# Substitutions in a minibinder against a DUF4367 domain-containing protein

The target was a DUF4367 domain-containing protein from Terriglobia.

Target sequence: MRSMRISFFLVAGMAALWTGCGPDSQPAAAPVAEKVASPKPADDSRFFPKTDLVETKVIDSELMGKKFMPGGTLAHYKRGTVEFDMFVAKTTDGAYLLPDWSKVLTDAKLVASFGGYYGTDAGRPVFVFARGKWIVGIAGLQEKDADAEARVLANRIE

Starting binder sequence: NSEDEEIFREFLRPFREYLREFERFLREWRRRRRRGGGGNAEEEEEEERELERELRNLRDNERAYRRALRRVQERQ

A model of the two together, with the target as the first chain:
Amino acid sequence: MRSMRISFFLVAGMAALWTGCGPDSQPAAAPVAEKVASPKPADDSRFFPKTDLVETKVIDSELMGKKFMPGGTLAHYKRGTVEFDMFVAKTTDGAYLLPDWSKVLTDAKLVASFGGYYGTDAGRPVFVFARGKWIVGIAGLQEKDADAEARVLANRIE
Amino acid sequence: NSEDEEIFREFLRPFREYLREFERFLREWRRRRRRGGGGNAEEEEEEERELERELRNLRDNERAYRRALRRVQERQ
Repeated sequence: MRSMRISFFLVAGMAALWTGCGPDSQPAAAPVAEKVASPKPADDSRFFPKTDLVETKVIDSELMGKKFMPGGTLAHYKRGTVEFDMFVAKTTDGAYLLPDWSKVLTDAKLVASFGGYYGTDAGRPVFVFARGKWIVGIAGLQEKDADAEARVLANRIE
Repeated sequence: NSEDEEIFREFLRPFREYLREFERFLREWRRRRRRGGGGNAEEEEEEERELERELRNLRDNERAYRRALRRVQERQ
């Protein structure tokens, strides 16, 4: 393992962002786009943090455009001038798809402090991890910011 | 000896090292808190809950990654 950038104290401090965040109204489920085939996955948008959320979509298959991915739910965020996405998909075991992700991400590296991969997909940063039967990730944020958002998202996954 | 197995082993080894380091950190953090005695107990209690949640997440991930490694080995 190269550098351990993470202070355990820093991890605990990131939770202050969510002080006073109450449950928000459920976003409306997006209609399923017909360009995908097969059984439609459930709308899992309930996992996505509401702060800066613009919209959500249910994708029928090949989430994030990857053939090894099932269908799932995508969320689009806008924070100032920065736009990013979150995604979640249900599968038998989310960690089973991490090797596939490590093969398609350019310059993929292990984020040992969280147990996921960070790399680039067609010039876009992607941070992907697993939680039980979920394969989960964030696209469009640099590693430090993606790490912070991933921790928030992971705490919302059941 | 698939390529997938090697990739996943390279992932799992440093993750387990981090988990062990986090466990050591949490034990030391608790010891210092008990000896310190002062300070804002409510803030320390909330921080401990956050650290315990993180430990549970790390342990759950380690178990899931072990299962995934076994599945990769079975694909050989």

Every structure and outcome here was computed, and none was confirmed by experiment.

## F11K, P14L and E50R

The first variant combined F11K and P14L in binder helix 1 with E50R in helix 2, and it ranked lower than the starting design. It put a charge in place of an aromatic ring, removed a proline and reversed another charge. Neither design could be placed reliably on the target, so contacts offered no explanation. The starting design remained the baseline, the best design so far, from which the next variant was made.

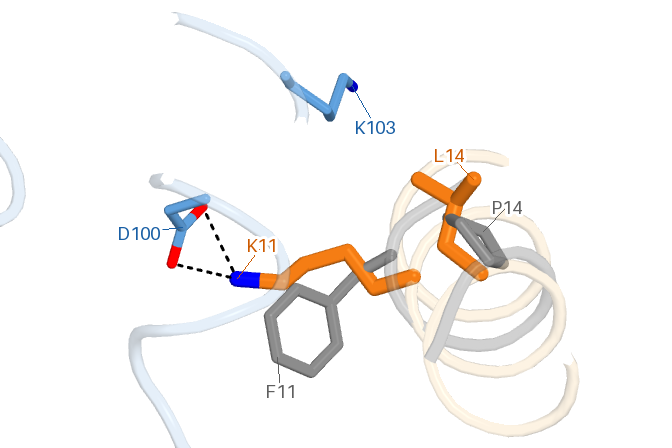
F11K and P14L near target D100 and K103, with the old binder laid onto the new pose; old side chains are gray, new ones orange and target residues blue. Dashes in these pictures mark polar contacts in a single prediction; some don't hold up in repeat predictions, and the text doesn't count them.

## D4Y and A68M

D4Y in helix 1 and A68M in helix 2 together left the ranking about the same. Both added bulk, and D4Y also removed a negative charge, but the binder's placement stayed uncertain. Neither was carried forward.

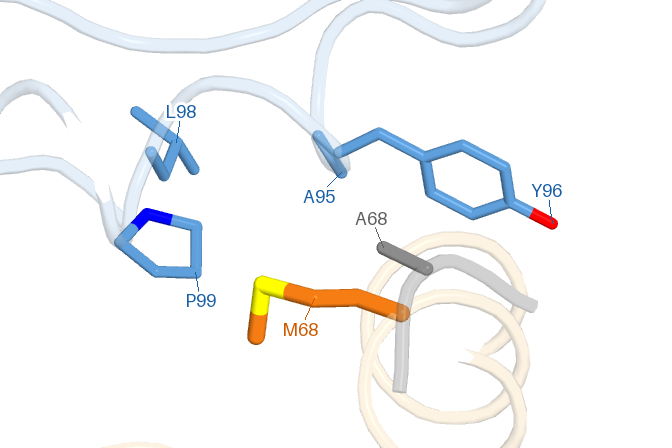
A68M with target A95, Y96, L98 and P99.

## V72A

V72A, near the end of helix 2, scored about level with the baseline. The smaller alanine made no consistent contact with the target, and the valine had no dependable placement for comparison. Valine was retained.

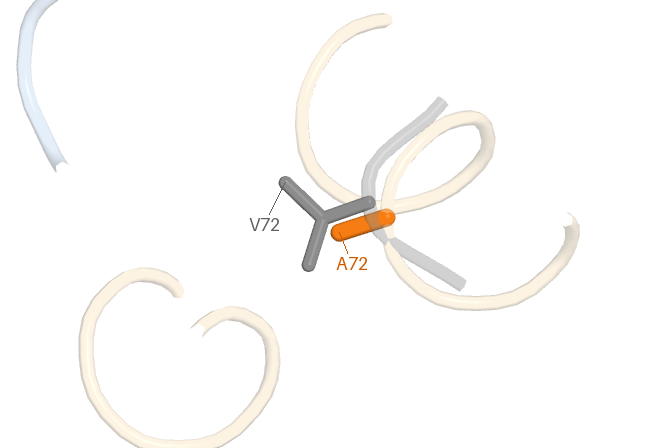
V72A, with no target residue close enough to be drawn.

## F11A and R53Q

Pairing F11A in helix 1 with R53Q in helix 2 gave a poorer predicted binder, which was dropped. Alanine removed most of a large hydrophobic side chain, and glutamine removed a positive charge. With no clear binding mode before or after, the loss could not be traced to either.

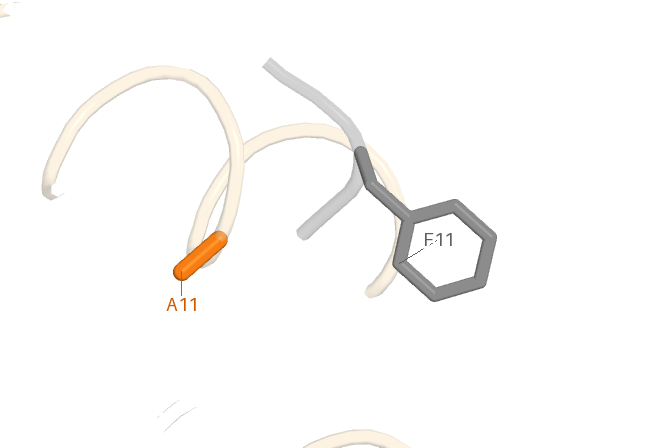
F11A, with the old binder laid onto the new pose and no target residue near enough to show.

## D4G, E54L and N57E

The combination of D4G in helix 1 with E54L and N57E in helix 2 was computed to be unfavorable. Glycine tends to loosen a helix, which was one possible cost, but the binder's position was too uncertain for a structural explanation. The baseline stood.

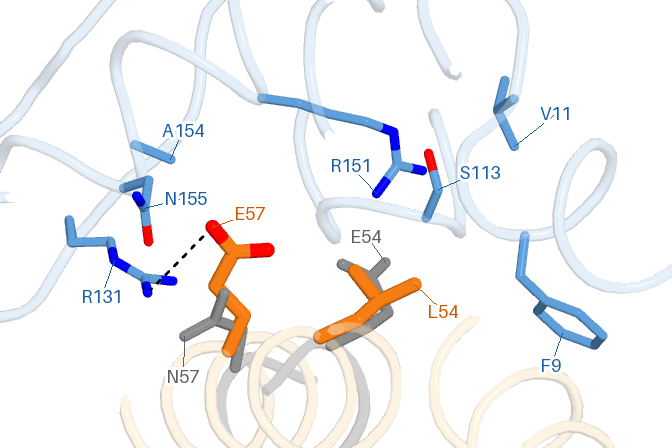
N57E and E54L with target residues including S113, R131, R151 and N155.

## P14F, E47V and R75I

A variant with P14F in helix 1 and E47V and R75I in helix 2 scored below the baseline. All three added hydrophobic surface, which generally helps only when it meets a matching surface. No well-defined interface emerged, and none was kept.

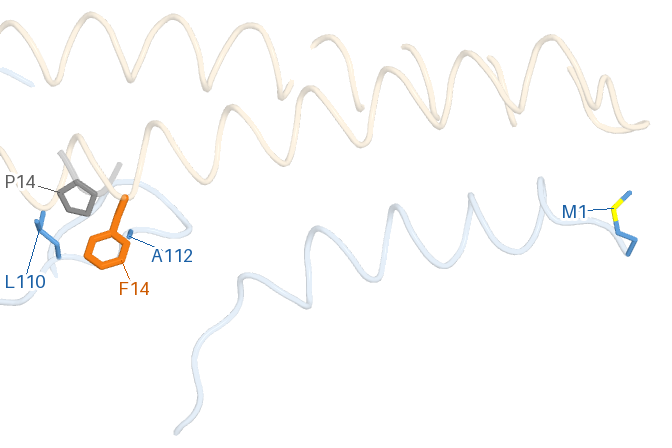
P14F with target M1, L110 and A112.

## D4N, F15W and R53S

With D4N and F15W in helix 1 and R53S in helix 2, the modelled interaction got weaker. The variant lost two charges and enlarged an aromatic side chain, but its docking remained unresolved and gave no clue to which mattered. It was set aside.

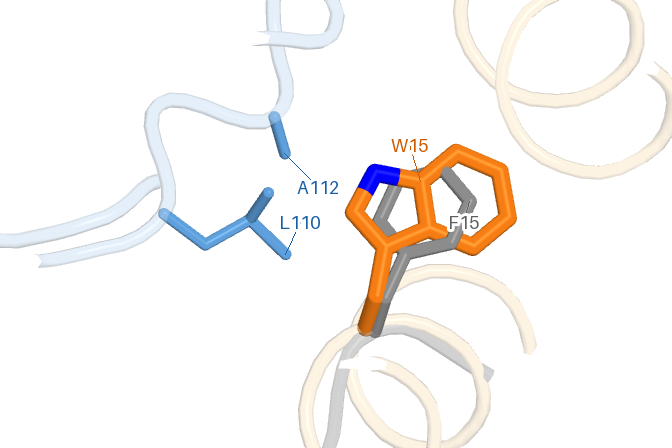
F15W near target L110 and A112, with the old binder laid onto the new pose.

## A68E

A68E alone ranked lower than the baseline, so alanine stayed. A longer, charged side chain may have suited this helix 2 position poorly, although there were no trustworthy contacts to show why.

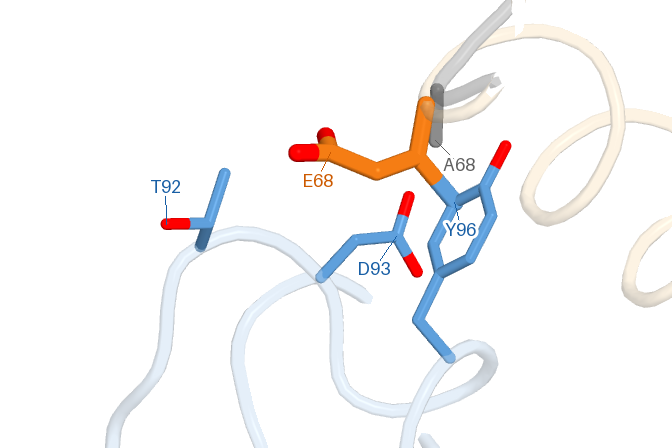
A68E near target T92, D93 and Y96, with the old binder laid onto the new pose.

## E47W and A68V

E47W and A68V, both in helix 2, made a poorer predicted binder and were discarded. Valine branches close to the backbone and favors helices less than alanine does. Its effect could not be separated from that of the large tryptophan, and the binder still had no settled position.

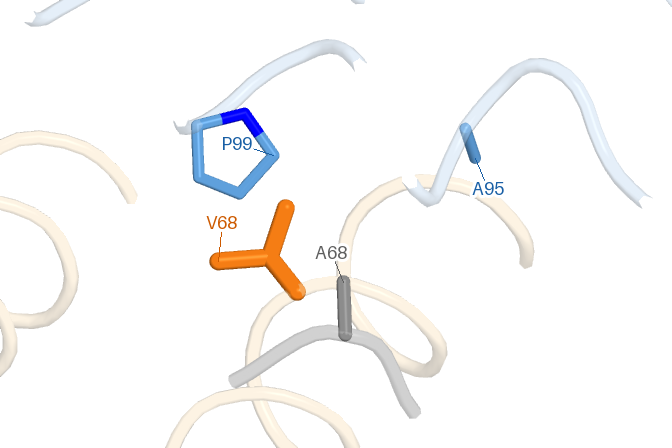
A68V near target A95 and P99, with the old binder laid onto the new pose.

## D4Y

On its own, D4Y in helix 1 was computed to be unfavorable and was not kept. Because it had been roughly neutral alongside A68M, the methionine may have offset a cost of the tyrosine. Neither variant was placed well enough to reveal how.

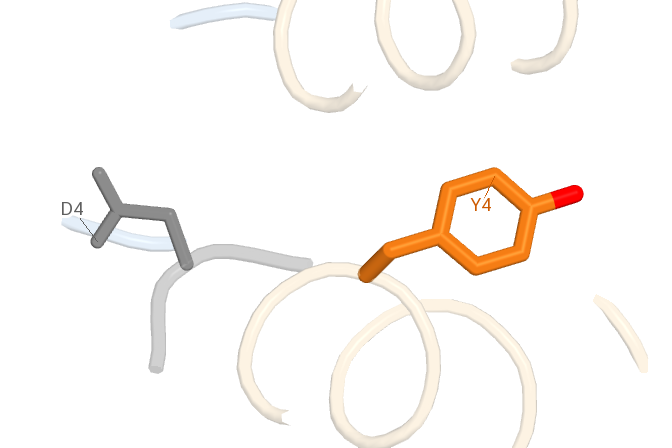
D4Y, with the old binder laid onto the new pose and no target residue within drawing range.

## Y18A

Y18A in helix 1 scored below the baseline, and tyrosine was retained. This suggested that the aromatic side chain contributed something, though the uncertain models could not say whether to the binder's fold or to an interface.

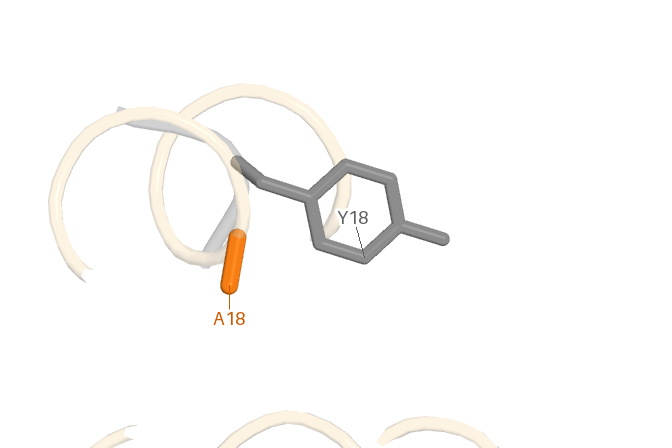
Y18A, with the old binder laid onto the new pose and no target residue close enough to appear.

## F11L

F11L in helix 1 produced a far better predicted binder. Where the starting design had lacked a defined position, this variant had one, with binder L11 nestled against target L98, L110, G115, G116 and Y117.

Glycines have no side chain, so this patch offered strand backbone flanked by hydrophobic groups. Leucine probably fitted it better than the larger, rigid phenylalanine ring. The earlier variants with lysine or alanine here were consistent with a need for a medium-sized nonpolar residue, although both carried other substitutions. F11L became the baseline.

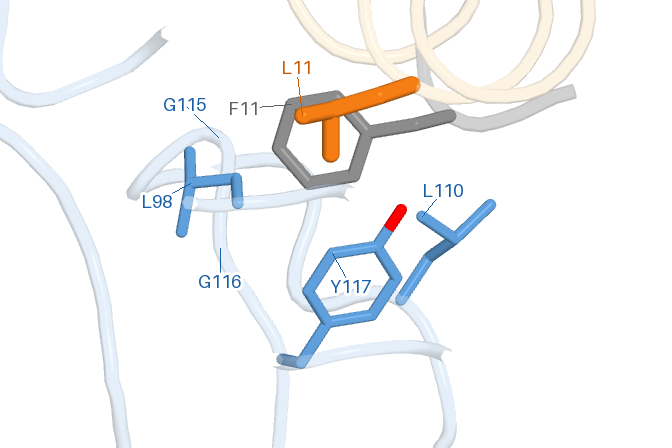
F11L with target L98, L110, G115, G116 and Y117.

## D4K, P14A and E50A

Adding D4K and P14A in helix 1 and E50A in helix 2 made the modelled interaction stronger. Binder D4 had rested against target P99 and formed a salt bridge with target K103. K4 kept the P99 contact, paired instead with target D100, and reached target Y96, both lying against it and hydrogen bonding to its backbone.

Binder P14 had only grazed target L110 and A112, whereas A14 sat against L110. Replacing proline also restores a backbone NH, which may have steadied the helix. Position 50 had no lasting target contact in either form. The contacts pointed toward positions 4 and 14, but no substitution was isolated, and all three entered the baseline.

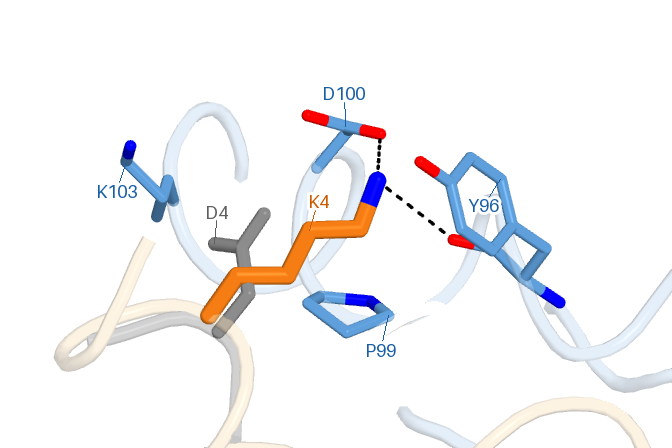
D4K with target Y96, P99, D100 and K103.

## F25E, N61T and R75E

The variant carrying F25E in helix 1 with N61T and R75E in helix 2 ranked lower and was not adopted. Binder N61 had hydrogen bonded to the backbone of target A130 and leaned on target R131, while T61 only brushed them. Binder Y65 also lost its hydrogen bond to the A130 backbone.

There were gains at target Y96: binder E75 packed and hydrogen bonded where R75 had hardly reached, and binder F8 made contact too. Position 25 stayed off the interface, though swapping phenylalanine for a charge could have disturbed the binder's fold. The gains evidently did not cover the combined costs.

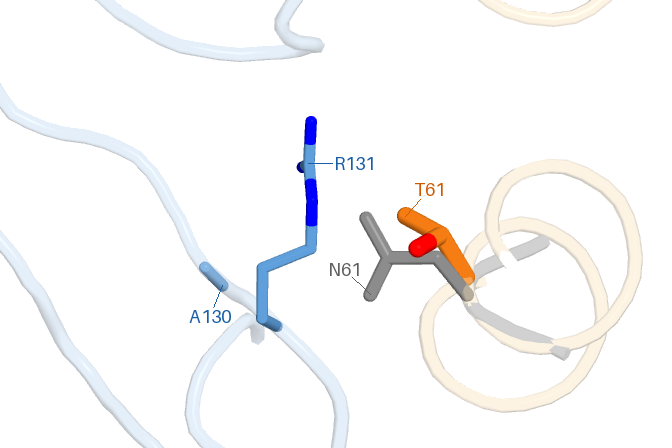
N61T near target A130 and R131, with the old binder laid onto the new pose.

## E10R, A14L and R71K

E10R and A14L in helix 1, together with R71K in helix 2, scored far below the baseline. Binder E10 and A14 had both lain against target L110, while binder R71 had contacted target T92 and Y96 and formed a salt bridge with D93. The variant could no longer be positioned reliably. Leucine may have crowded L110, or the charge reversal or the shorter lysine may have been responsible. The baseline was unchanged.

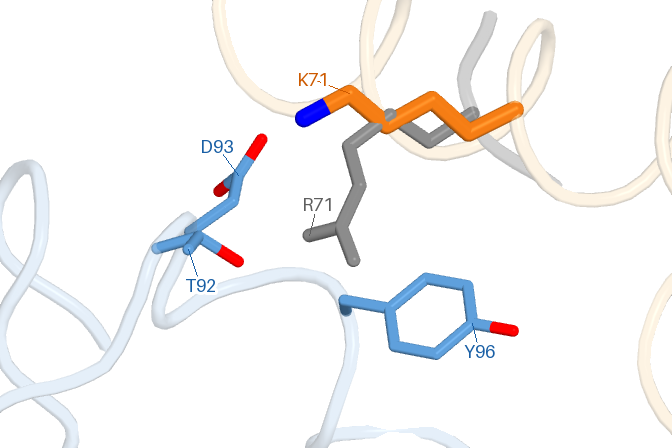
R71K with target T92, D93 and Y96.

## N61T

By itself, N61T in helix 2 gave a far poorer predicted binder. The asparagine had engaged target R131 and the A130 backbone, and with threonine the whole binding mode became uncertain. Threonine is shorter and branched, so it probably could not stand in for the amide.

The earlier variant containing N61T had stayed docked and lost less, perhaps because its added contacts with target Y96 partly compensated. The cost of a substitution can thus depend on its companions. N61 was retained.

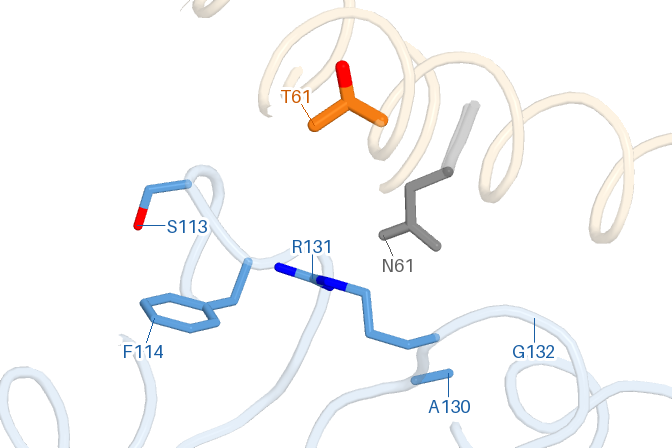
N61T near target S113, F114, A130, R131 and G132, with the variant laid onto the earlier design's pose.

## L26F and A64D

L26F in helix 1 and A64D in helix 2 were computed to be about neutral together. Position 26 had no regular target contact before or after. Binder A64 had skimmed target D93 and G132, and D64 skimmed only G132. Such marginal involvement probably explained the tolerance, and neither substitution was kept.

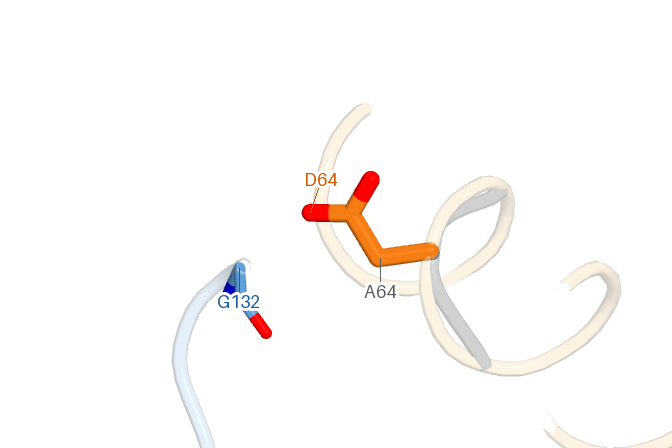
A64D with target G132.

## K4H, I7S and L11I

With K4H, I7S and L11I, all in helix 1, the modelled interaction became far weaker. Binder H4 still touched target P99 but lacked the lysine's salt bridge to D100 and its contacts with Y96. The small, polar S7 also kept target P99 but lost K103. Binder I11 retained target G115 and Y117 while losing L98 and L110, a hint that branching mattered, since isoleucine and leucine are the same size.

The changes reached helix 2, where Y65 lost hydrogen bonds to the backbone of target F114 and A130, and R71 came away from target Y96. Binder F8 gained contact with Y96. No single substitution could be blamed, and all three were discarded.

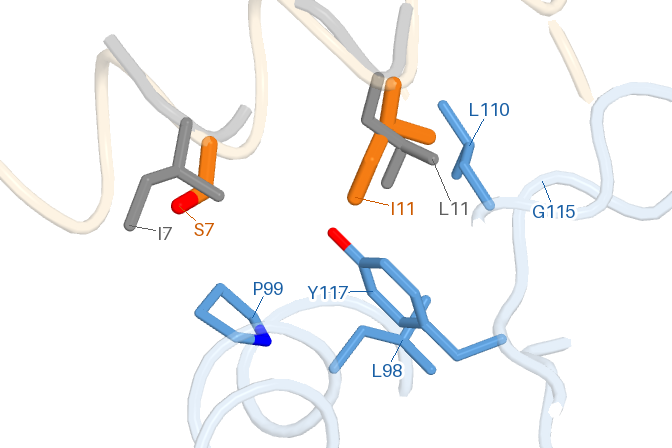
L11I and I7S near target L98, P99, L110, G115 and Y117, with the old binder laid onto the new pose.

## R71H and R75D

R71H and R75D, a turn apart at the end of helix 2, ranked higher than the baseline. Binder H71 preserved the arginine's packing against target T92 and Y96, with a hydrogen bond to target D93 replacing the salt bridge. Binder R75 had made only glancing contact with Y96, whereas D75 lay against it and formed a hydrogen bond.

A carboxylate is a good partner for a tyrosine hydroxyl, and E75 had made similar contacts, although within a variant that ranked lower. Closer engagement of Y96 was a plausible reason for the gain, but neither substitution was tested alone. Both were carried forward.

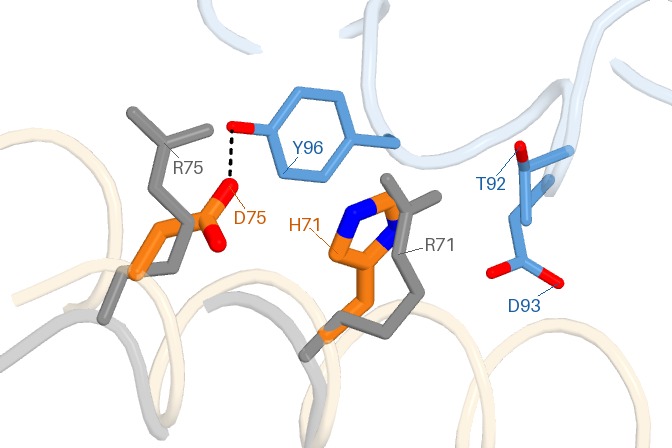
R71H and R75D with target T92, D93 and Y96.

## The final design

The best design carried D4K, F11L, P14A, E50A, R71H and R75D. It was a far better predicted binder than the starting design, and its interface was modelled with confidence.

Final binder sequence: NSEKEEIFRELLRAFREYLREFERFLREWRRRRRRGGGGNAEEEEEEERALERELRNLRDNERAYRRALRHVQEDQ

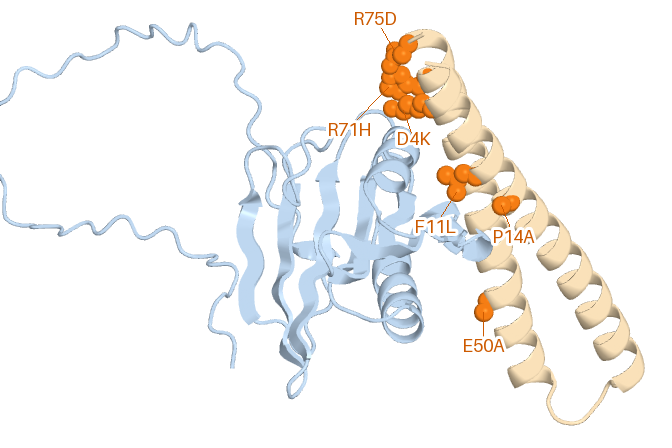
The whole final complex, with the target pale blue, the binder pale orange and side chains that differ from the start as orange spheres.

## What this target wants from a binder

Most clearly, the predictions favored leucine at binder position 11, seated on target L98, L110 and the G115 to Y117 strand. Nonpolar and aromatic neighbors extended this face of helix 1: binder I7 and F8 met target P99, a small A14 met L110, F15 covered S113 to G115, and Y18 met A112 and S113. Near the start of the helix, the favored design matched charges, pairing binder K4 with target D100 and binder E3 with target K103.

On helix 2, binder Y65 combined aromatic packing with hydrogen bonds to the backbone of target F114, G115 and A130. Asparagine was favored over threonine at position 61, although in the final model it kept only its packing against target R131. Binder A68 lay against target D93 and A95. Binder H71, V72 and D75 gathered around target Y96, with the histidine hydrogen bonding to D93 and the aspartate to Y96.

Single substitutions argued against phenylalanine at binder position 11 and threonine at 61 and, in the poorly placed starting design, against tyrosine at 4, alanine at 18 and glutamate at 68. Evidence against isoleucine at 11, histidine at 4, serine at 7 and bulky residues at 14 came only from combinations and was less certain. Overall, the predictions favored a closely fitting hydrophobic center flanked by polar side chains able to reach specific partners.